User: A tyrosine on one of the target's helices sits amid the nanobody's framework, CDR2 and CDR3. The target is a pyrroline-5-carboxylate reductase-like protein from Thermoprotei.

Target sequence: MKIMEDLTIGILGAGKIGSAIVRAIRLKYPSIHVIATARKDETLRNVKDLEVETTKDNNYAVNKSDVIILSVKPQHFPTVLRQVGIESWRDKVVISIMAGVKLSTLSTLLNNAEVYRAMPNINAIVYKSTTTIAENNGKSRELVENIFKTLGNVYWLPEEYLDIWTALVR

Starting nanobody: QVQLQESGGGLVQPGGSLRLSCAASGSTVSGNVVGWYRQAPGKQREPVAISLTEDLTAYAEPVKGRFTISRDNAQNKVYLQMNSLKPEDTAVYYCWLKVDRRLGYSWGQGTQVTVSS

A model of the two together, with the target as the first chain:
Amino acid sequence: MKIMEDLTIGILGAGKIGSAIVRAIRLKYPSIHVIATARKDETLRNVKDLEVETTKDNNYAVNKSDVIILSVKPQHFPTVLRQVGIESWRDKVVISIMAGVKLSTLSTLLNNAEVYRAMPNINAIVYKSTTTIAENNGKSRELVENIFKTLGNVYWLPEEYLDIWTALVR
Amino acid sequence: QVQLQESGGGLVQPGGSLRLSCAASGSTVSGNVVGWYRQAPGKQREPVAISLTEDLTAYAEPVKGRFTISRDNAQNKVYLQMNSLKPEDTAVYYCWLKVDRRLGYSWGQGTQVTVSS
Repeated sequence: MKIMEDLTIGILGAGKIGSAIVRAIRLKYPSIHVIATARKDETLRNVKDLEVETTKDNNYAVNKSDVIILSVKPQHFPTVLRQVGIESWRDKVVISIMAGVKLSTLSTLLNNAEVYRAMPNINAIVYKSTTTIAENNGKSRELVENIFKTLGNVYWLPEEYLDIWTALVR
Repeated sequence: QVQLQESGGGLVQPGGSLRLSCAASGSTVSGNVVGWYRQAPGKQREPVAISLTEDLTAYAEPVKGRFTISRDNAQNKVYLQMNSLKPEDTAVYYCWLKVDRRLGYSWGQGTQVTVSS
């Protein structure tokens, strides 16, 4: 049985939301292994103080991680797919926080990955966020829930209700 | 077993108002996620409103500002106040309650809302 601190978590996209997730995870699990990616060095400075591994190489991050959080803007997702070899996704737990990208799309494009969809609403007060997660039949639900509980409350909902929350998230 | 029964639908003119009620039994509304969806003939079901807590609610774009979800925990009911109704609001409206154990849901039988001149 793996505990949170035995896992490697890859965050693809260390922008505003991605870095907030990294910070919350590291605060709760100070020994957890995190790999954060971004296109530019300036963006990686968002996580500089968190003692996490950083890289621009999405394929490396996916290969080394047990869990991948897709925190890129939806329009950049095709680029991530081109950068990461299709076999790198095999048997991974992949959690997308991209607005409007459905579970069915993720399952099709990330063949053989266990996919989840979550929509965090990052509050200015740390640990007071609300994260909604799409219901699915995945086997890693407790793991996914524990990740987002580092940010605040978590609610599992039918997928169609996640899109309502997109209008509230900034 | 959890059971939900919607009421309060009917025929109303454009611009009118209706209040839908959803009576729950077998579980409590308090502490649970509740919501409403609707289905018009020939269309997919679509979300209308959701209440995560008494204070944390969200609405589908077509109904924002016109519809309000609320609860009466003492009577174990969920409401949907619908104002400024439009013909496109015509649908069967269903409430639902998330049953915490095993991520199950309970669904109501539906109540018809018809907005027509």

How do they meet?

Reply: Every structure and outcome here comes from computational prediction, with no laboratory measurement behind it. Numbering is sequential along each chain, not an antibody scheme. That tyrosine, the target's Tyr161, meets the binder's Trp36, Pro47, Ile50 and Trp96. CDR2 covers the target's Tyr155, Leu157 and Trp165, while CDR3 hydrogen-bonds to its Glu135 and Trp156 backbone.

User: The changes are all in the binder. What does Val33Tyr do in CDR1?

Reply: It ranks worse than the starting design, our incumbent. Valine rests against the target's Tyr155, but with tyrosine the complex cannot be modelled reliably. The ring may be too large there.

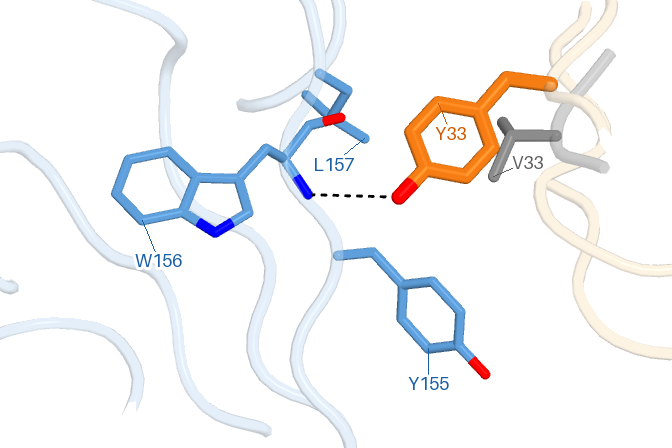
Val33Tyr near the target's Tyr155, Trp156 and Leu157, with the old side chain gray, the new one orange and target residues blue. The close-ups each come from a single predicted structure, whose polar contacts are dashed; the text goes by what most predictions agree on, which may be fewer bonds.

User: And Ala58Val, in CDR2?

Reply: The calculation strongly disfavors it. Alanine's methyl group lies against the target's Trp165, and valine yields no trustworthy binding arrangement. There is probably little spare room.

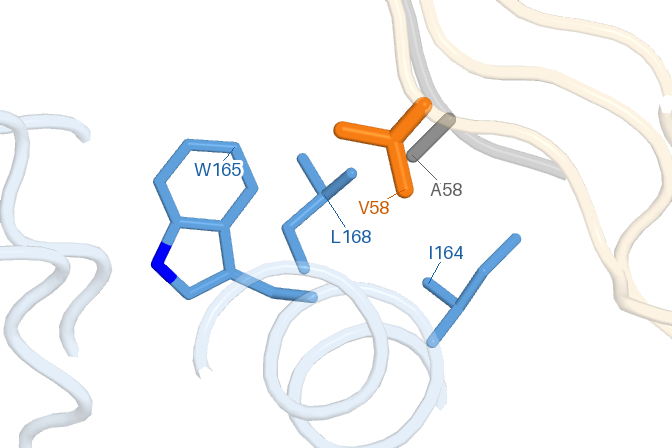
Ala58Val beside the target's Ile164, Trp165 and Leu168.

User: What about Leu52Tyr, Leu56Trp and Thr57Asn together?

Reply: This design scores far below the incumbent. Leu52 originally spans the target's Tyr155, Leu157 and Trp165, Leu56 meets Thr130, and Thr57 grazes Leu168. The variant's placement is uncertain. The aromatic rings could crowd this surface, though no change is isolated.

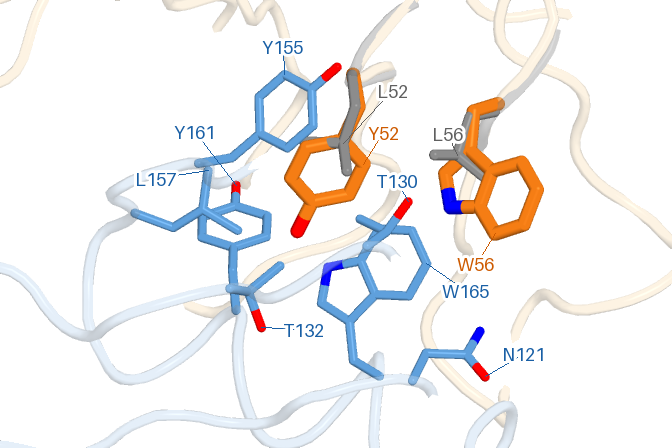
Leu52Tyr and Leu56Trp, laid onto the earlier design's pose, near the target's Thr130, Tyr155, Leu157 and Trp165.

User: How do Val33Ile, Asp100Asn and Tyr105Leu fare?

Reply: The modelled interface improves, and this design becomes the incumbent. Ile33 keeps the target's Tyr155 and also reaches Leu157. Where Asp100 had no lasting contact, Asn100 lies against Tyr155 and hydrogen-bonds to the backbone of Val154 and Trp156. Leu105 retains Pro158 but gives up tyrosine's hydrogen bonds to Glu135 and Trp156. The binder's Tyr37 and Arg45 also engage the target's Glu160.

Asparagine's amide can both donate and accept hydrogen bonds, which suits an exposed strand edge, but the credit belongs to the set.

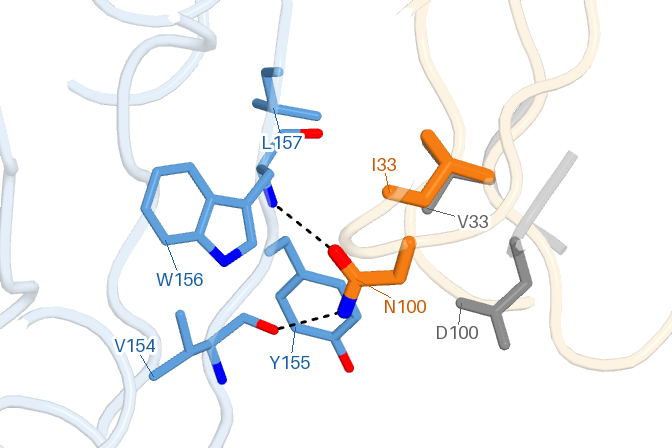
Val33Ile and Asp100Asn along the target's Val154, Tyr155, Trp156 and Leu157.

User: What happens with Trp96Ile?

Reply: It is predicted to be advantageous and is carried forward. Tryptophan presses against the target's Tyr161 and hydrogen-bonds to it, whereas isoleucine only brushes it. Elsewhere, the backbone of the binder's Ala49 gains a hydrogen bond to Tyr161, Lys98 reaches Leu157, and Arg45 loses its salt bridge to Glu160. The local contacts do not explain the gain; perhaps less bulk lets Tyr161 settle against the framework.

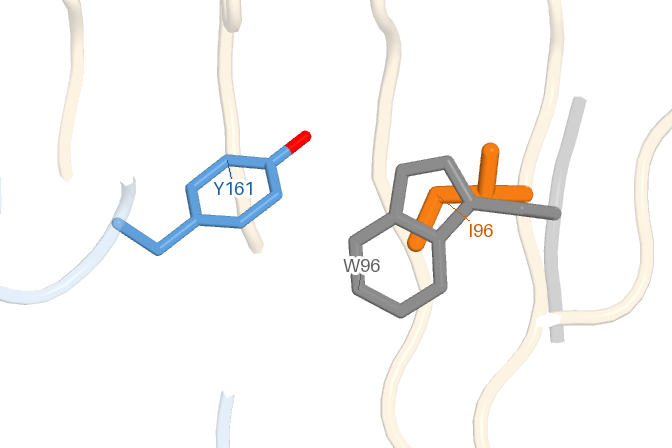
Trp96Ile beside the target's Tyr161.

User: Suppose Leu52Ile comes with Ala58Leu?

Reply: The pair ranks far worse. Leu58 extends beyond the target's Trp165 to Ile164 and Leu168, but Ile52 loses Trp165. The binder's Thr53 gains Tyr155, while Ile33 loses it and Ile50 loses Leu157. Bulk at 58 or altered branching at 52 may disturb the neighboring fit.

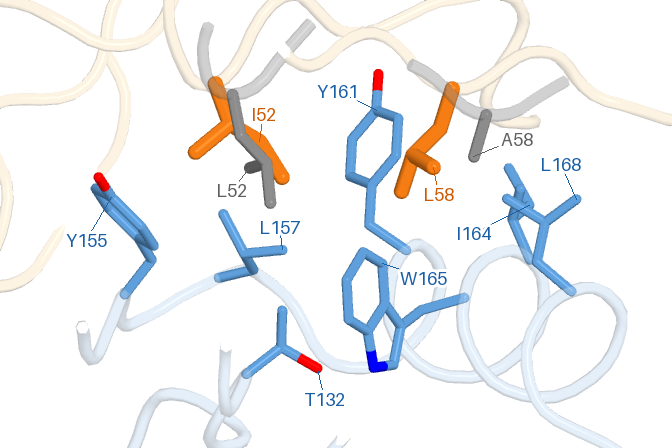
Leu52Ile and Ala58Leu near the target's Tyr155, Leu157, Ile164, Trp165 and Leu168.

User: And Glu54Asn alone?

Reply: The ranking is essentially unchanged, so the incumbent stays. Neither side chain makes a persistent target contact, which may be why removing the charge matters little.

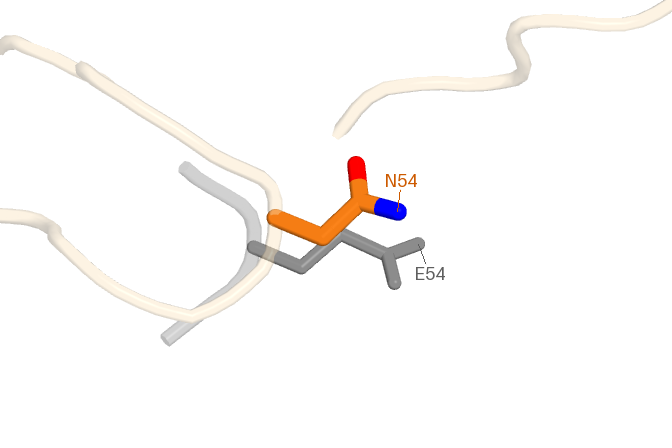
Glu54Asn, with no target residue close enough to be drawn.

User: In CDR3, what about Leu103Pro with Leu105Phe?

Reply: The modelled interface deteriorates. Leu103 rests on the target's Glu135 and Asn136, while proline only skims Glu135. Phe105 meets Pro158 as leucine does, and the binder's Ile96 gains contact with Tyr161. Either the reduced loop contact or the larger ring could be responsible.

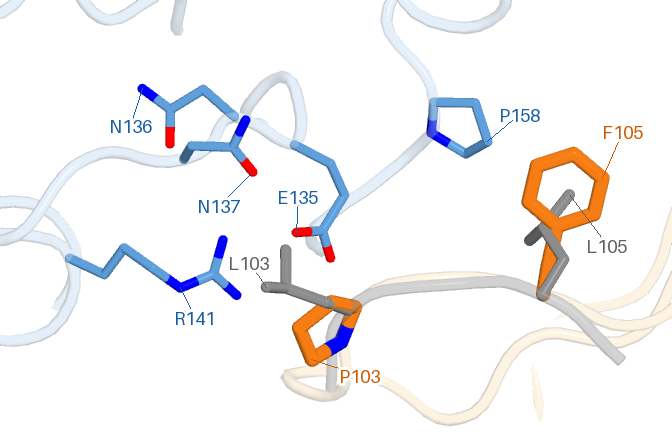
Leu103Pro and Leu105Phe near the target's Glu135, Asn136 and Pro158.

User: How about Leu52Phe, Thr57Tyr and Arg102Lys?

Reply: They are predicted to be very damaging together. Phe52 keeps leucine's partners and adds the target's Thr132. Position 57 trades a glancing contact with Trp165 for equally faint ones with Val169 and Arg170, and 102 remains marginal at Glu135. The binder's Lys98 loses its packing against Trp156, and Arg101 its backbone hydrogen bond to Arg141. Added bulk in CDR2 may unsettle CDR3.

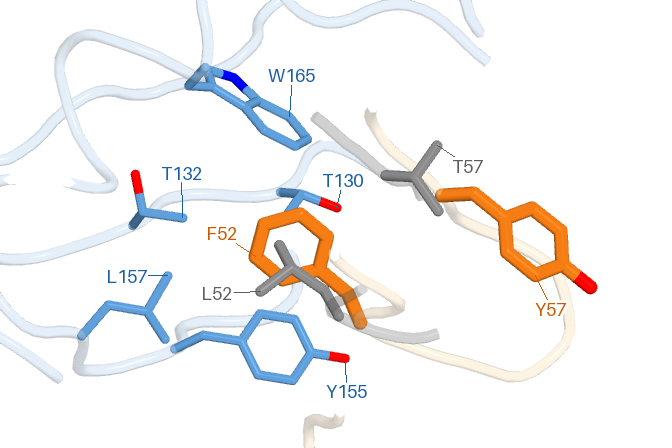
Leu52Phe and Thr57Tyr with the target's Thr132, Tyr155, Leu157 and Trp165.

User: What if Thr53Pro accompanies Glu54Asn?

Reply: This design scores above the incumbent and replaces it. Pro53 sits against the target's Tyr155, which threonine hardly reached. Unlike the unengaged glutamate, Asn54 also meets Tyr155 and hydrogen-bonds to Thr130. Since Glu54Asn alone was neutral, proline appears to matter, perhaps by stiffening the loop so that asparagine faces the target.

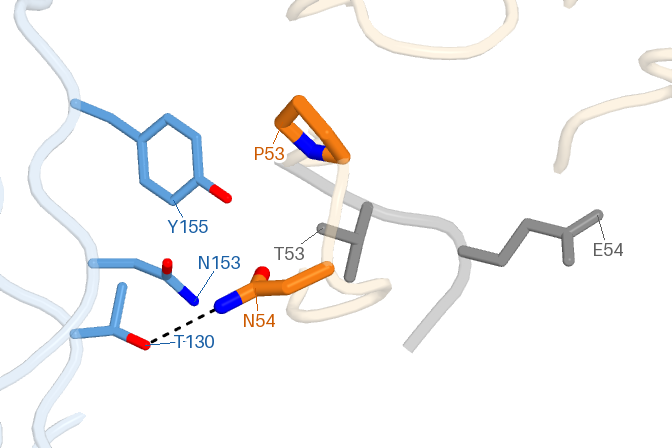
Thr53Pro and Glu54Asn, with the old binder laid onto the new pose, near the target's Thr130, Asn153 and Tyr155.

User: What do Leu52Lys, Leu56Ile and Ala58Thr do?

Reply: They are heavily disfavored by the calculation, and no dependable complex emerges. In the incumbent, all these positions touch the target's Trp165, with Ala58 also meeting Ile164 and Leu168. Lysine's charge and threonine's branched, polar side chain plausibly suit this hydrophobic patch poorly, though their effects cannot be separated.

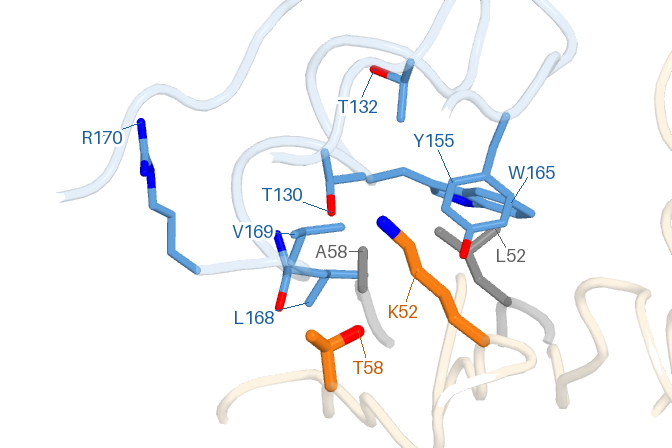
Leu52Lys and Ala58Thr near the target's Tyr155, Trp165 and Leu168.

User: And Asp55Gly, Thr57Val and Arg101Ser?

Reply: The set is predicted to be tolerated, without displacing the incumbent. Position 55 stays unengaged, and 57 still just grazes the target's Trp165 and Leu168. Ser101 keeps the backbone hydrogen bond to Arg141 and replaces arginine's salt bridge to Glu145 with a hydrogen bond. It also removes a positive charge near Lys149, which may offset that loss.

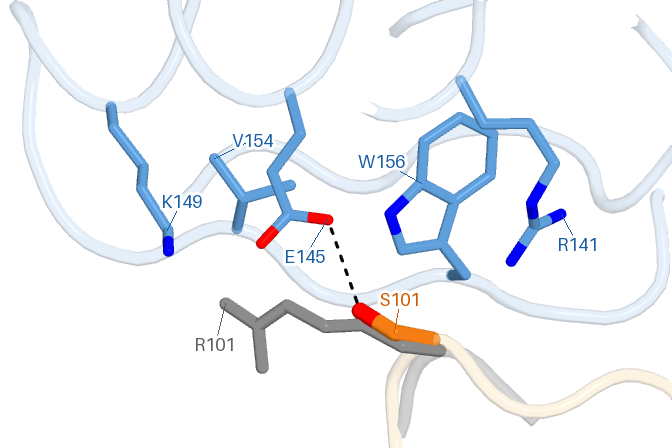
Arg101Ser near the target's Arg141, Glu145 and Lys149.

User: What about Thr57Val with Leu103Pro?

Reply: It scores level with the incumbent, which stays. Val57 now lies against the target's Val169, with a hydrogen bond between their backbones, and the binder's Leu56 reaches Arg170. Meanwhile, Ala58 loses Leu168 and Pro103 largely withdraws from Glu135. These shifts may cancel. Proline's tolerance here casts some suspicion on Phe105 in the earlier pair, although the background differs.

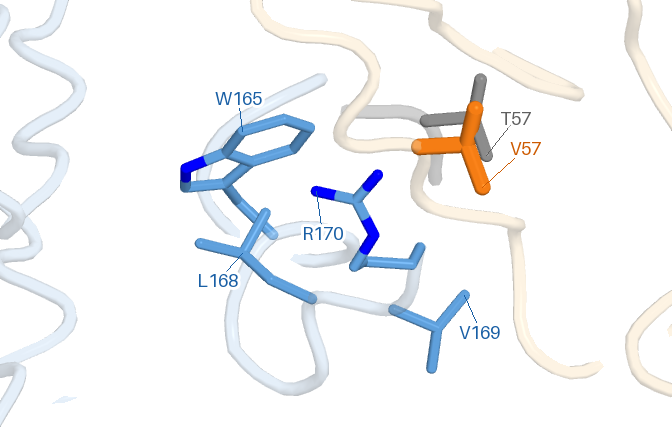
Thr57Val near the target's Trp165, Leu168, Val169 and Arg170.

User: How does Asn54Pro with Lys98Ser compare?

Reply: It ranks much worse. Position 54 loses the target's Thr130 and Tyr155. Lys98 forms a salt bridge with Glu135, hydrogen-bonds to the Trp156 backbone and lies along Trp156 and Leu157; serine holds none of these. The binder's Asn100 also loses its strand contacts, though Pro53 gains a backbone hydrogen bond to Tyr155. Lysine's reach and charge probably help anchor CDR3, but Pro54 may share the blame.

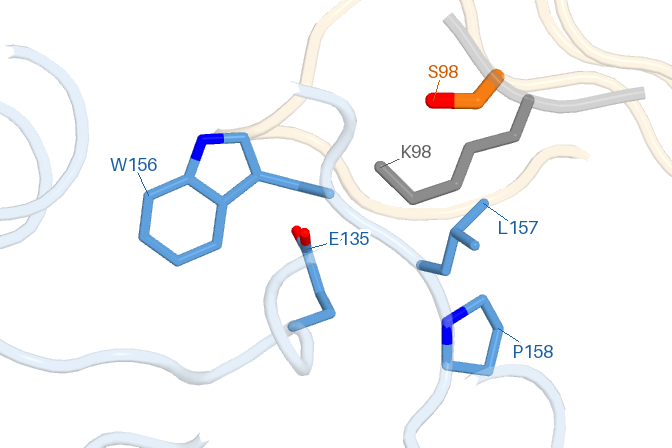
Lys98Ser beside the target's Glu135, Trp156, Leu157 and Pro158.

User: And Pro53Tyr?

Reply: The modelled interface deteriorates sharply. Tyrosine keeps contact with the target's Tyr155 and adds a hydrogen bond to it, but the binder's Asn54 loses both Thr130 and Tyr155. This supports the idea that proline helps by shaping the loop.

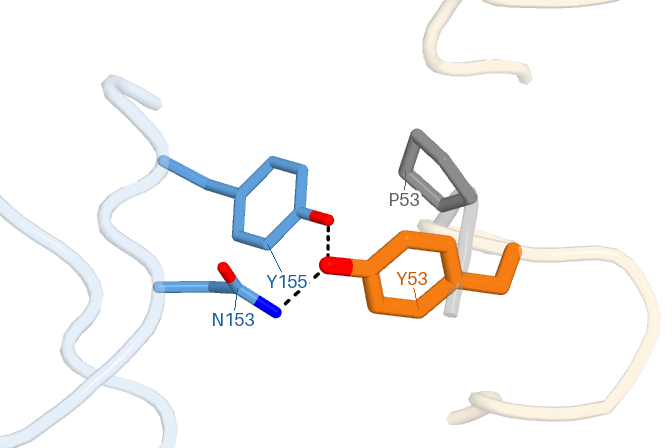
Pro53Tyr beside the target's Asn153 and Tyr155.

User: What does Asp55Gly do by itself?

Reply: The calculation is indifferent, and the incumbent stands. Neither residue holds onto the target. The backbone of the binder's Asn54 gains a hydrogen bond to Tyr155, without evident benefit.

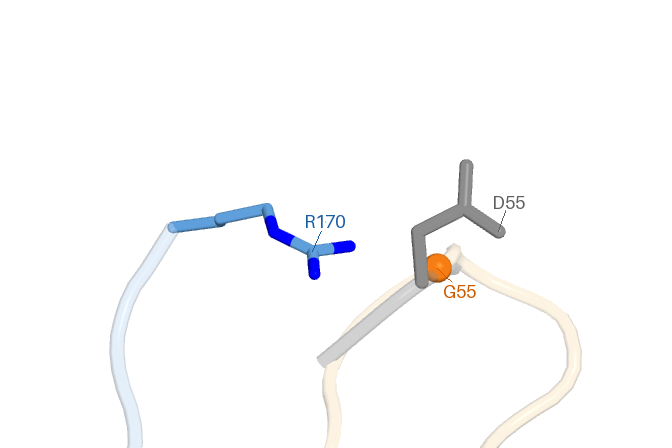
Asp55Gly near the target's Arg170.

User: And Asp55Gly with Arg101Ser?

Reply: The design ranks about the same and is not kept. Gly55 remains out of contact, while Ser101 again hydrogen-bonds to the target's Glu145 and, through its backbone, to Arg141. Arginine's salt bridge appears dispensable.

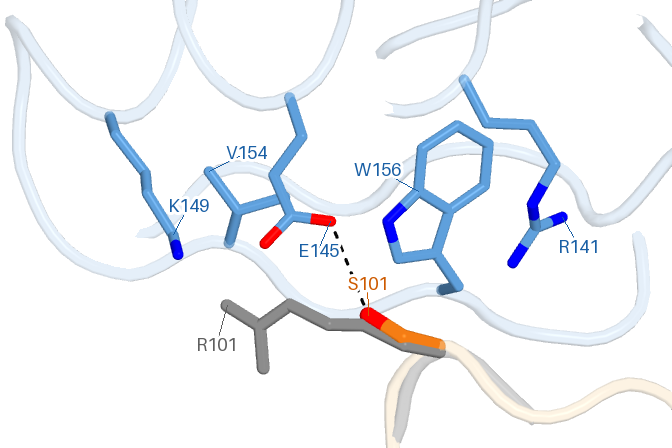
Arg101Ser with the target's Arg141, Glu145 and Lys149.

User: Which design is best overall?

Reply: The one combining Val33Ile, Thr53Pro, Glu54Asn, Trp96Ile, Asp100Asn and Tyr105Leu. It ranks far better than the start, and its interface is confidently predicted.

Final nanobody: QVQLQESGGGLVQPGGSLRLSCAASGSTVSGNIVGWYRQAPGKQREPVAISLPNDLTAYAEPVKGRFTISRDNAQNKVYLQMNSLKPEDTAVYYCILKVNRRLGLSWGQGTQVTVSS

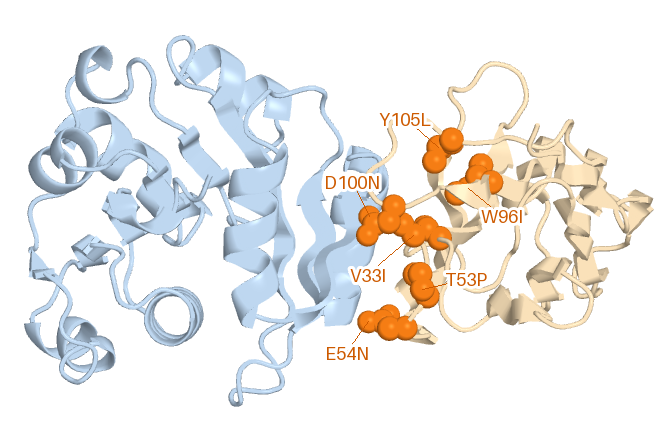
The whole final complex, with the target pale blue, the binder pale orange and side chains that differ from the start as orange spheres.

User: What does this target want from a binder?

Reply: The predictions favor closely fitting aliphatic side chains over the target's Tyr155, Leu157 and Trp165: Ile33, Ile50, Leu52 and Leu56, with a small alanine at 58. Pro53 and Asn54 together extend the fit to Tyr155 and Thr130. The target's Tyr161 is held by the binder's framework, including the Trp36 and Ala49 backbones, with isoleucine favored over tryptophan at 96.

In CDR3, the favored design has a long, positive Lys98 for the target's Glu135, an Asn100 amide for the Val154 and Trp156 backbone, and Leu105 against Pro158. Positions 55, 57, 101 and 103 tolerate some substitutions.

The predictions argue against tyrosine at 33 or 53 and anything larger at 58. Replacing Leu52 or Lys98 also looks risky, although those changes only appear in combinations. Extra contacts at one position are not enough if its neighbors lose theirs.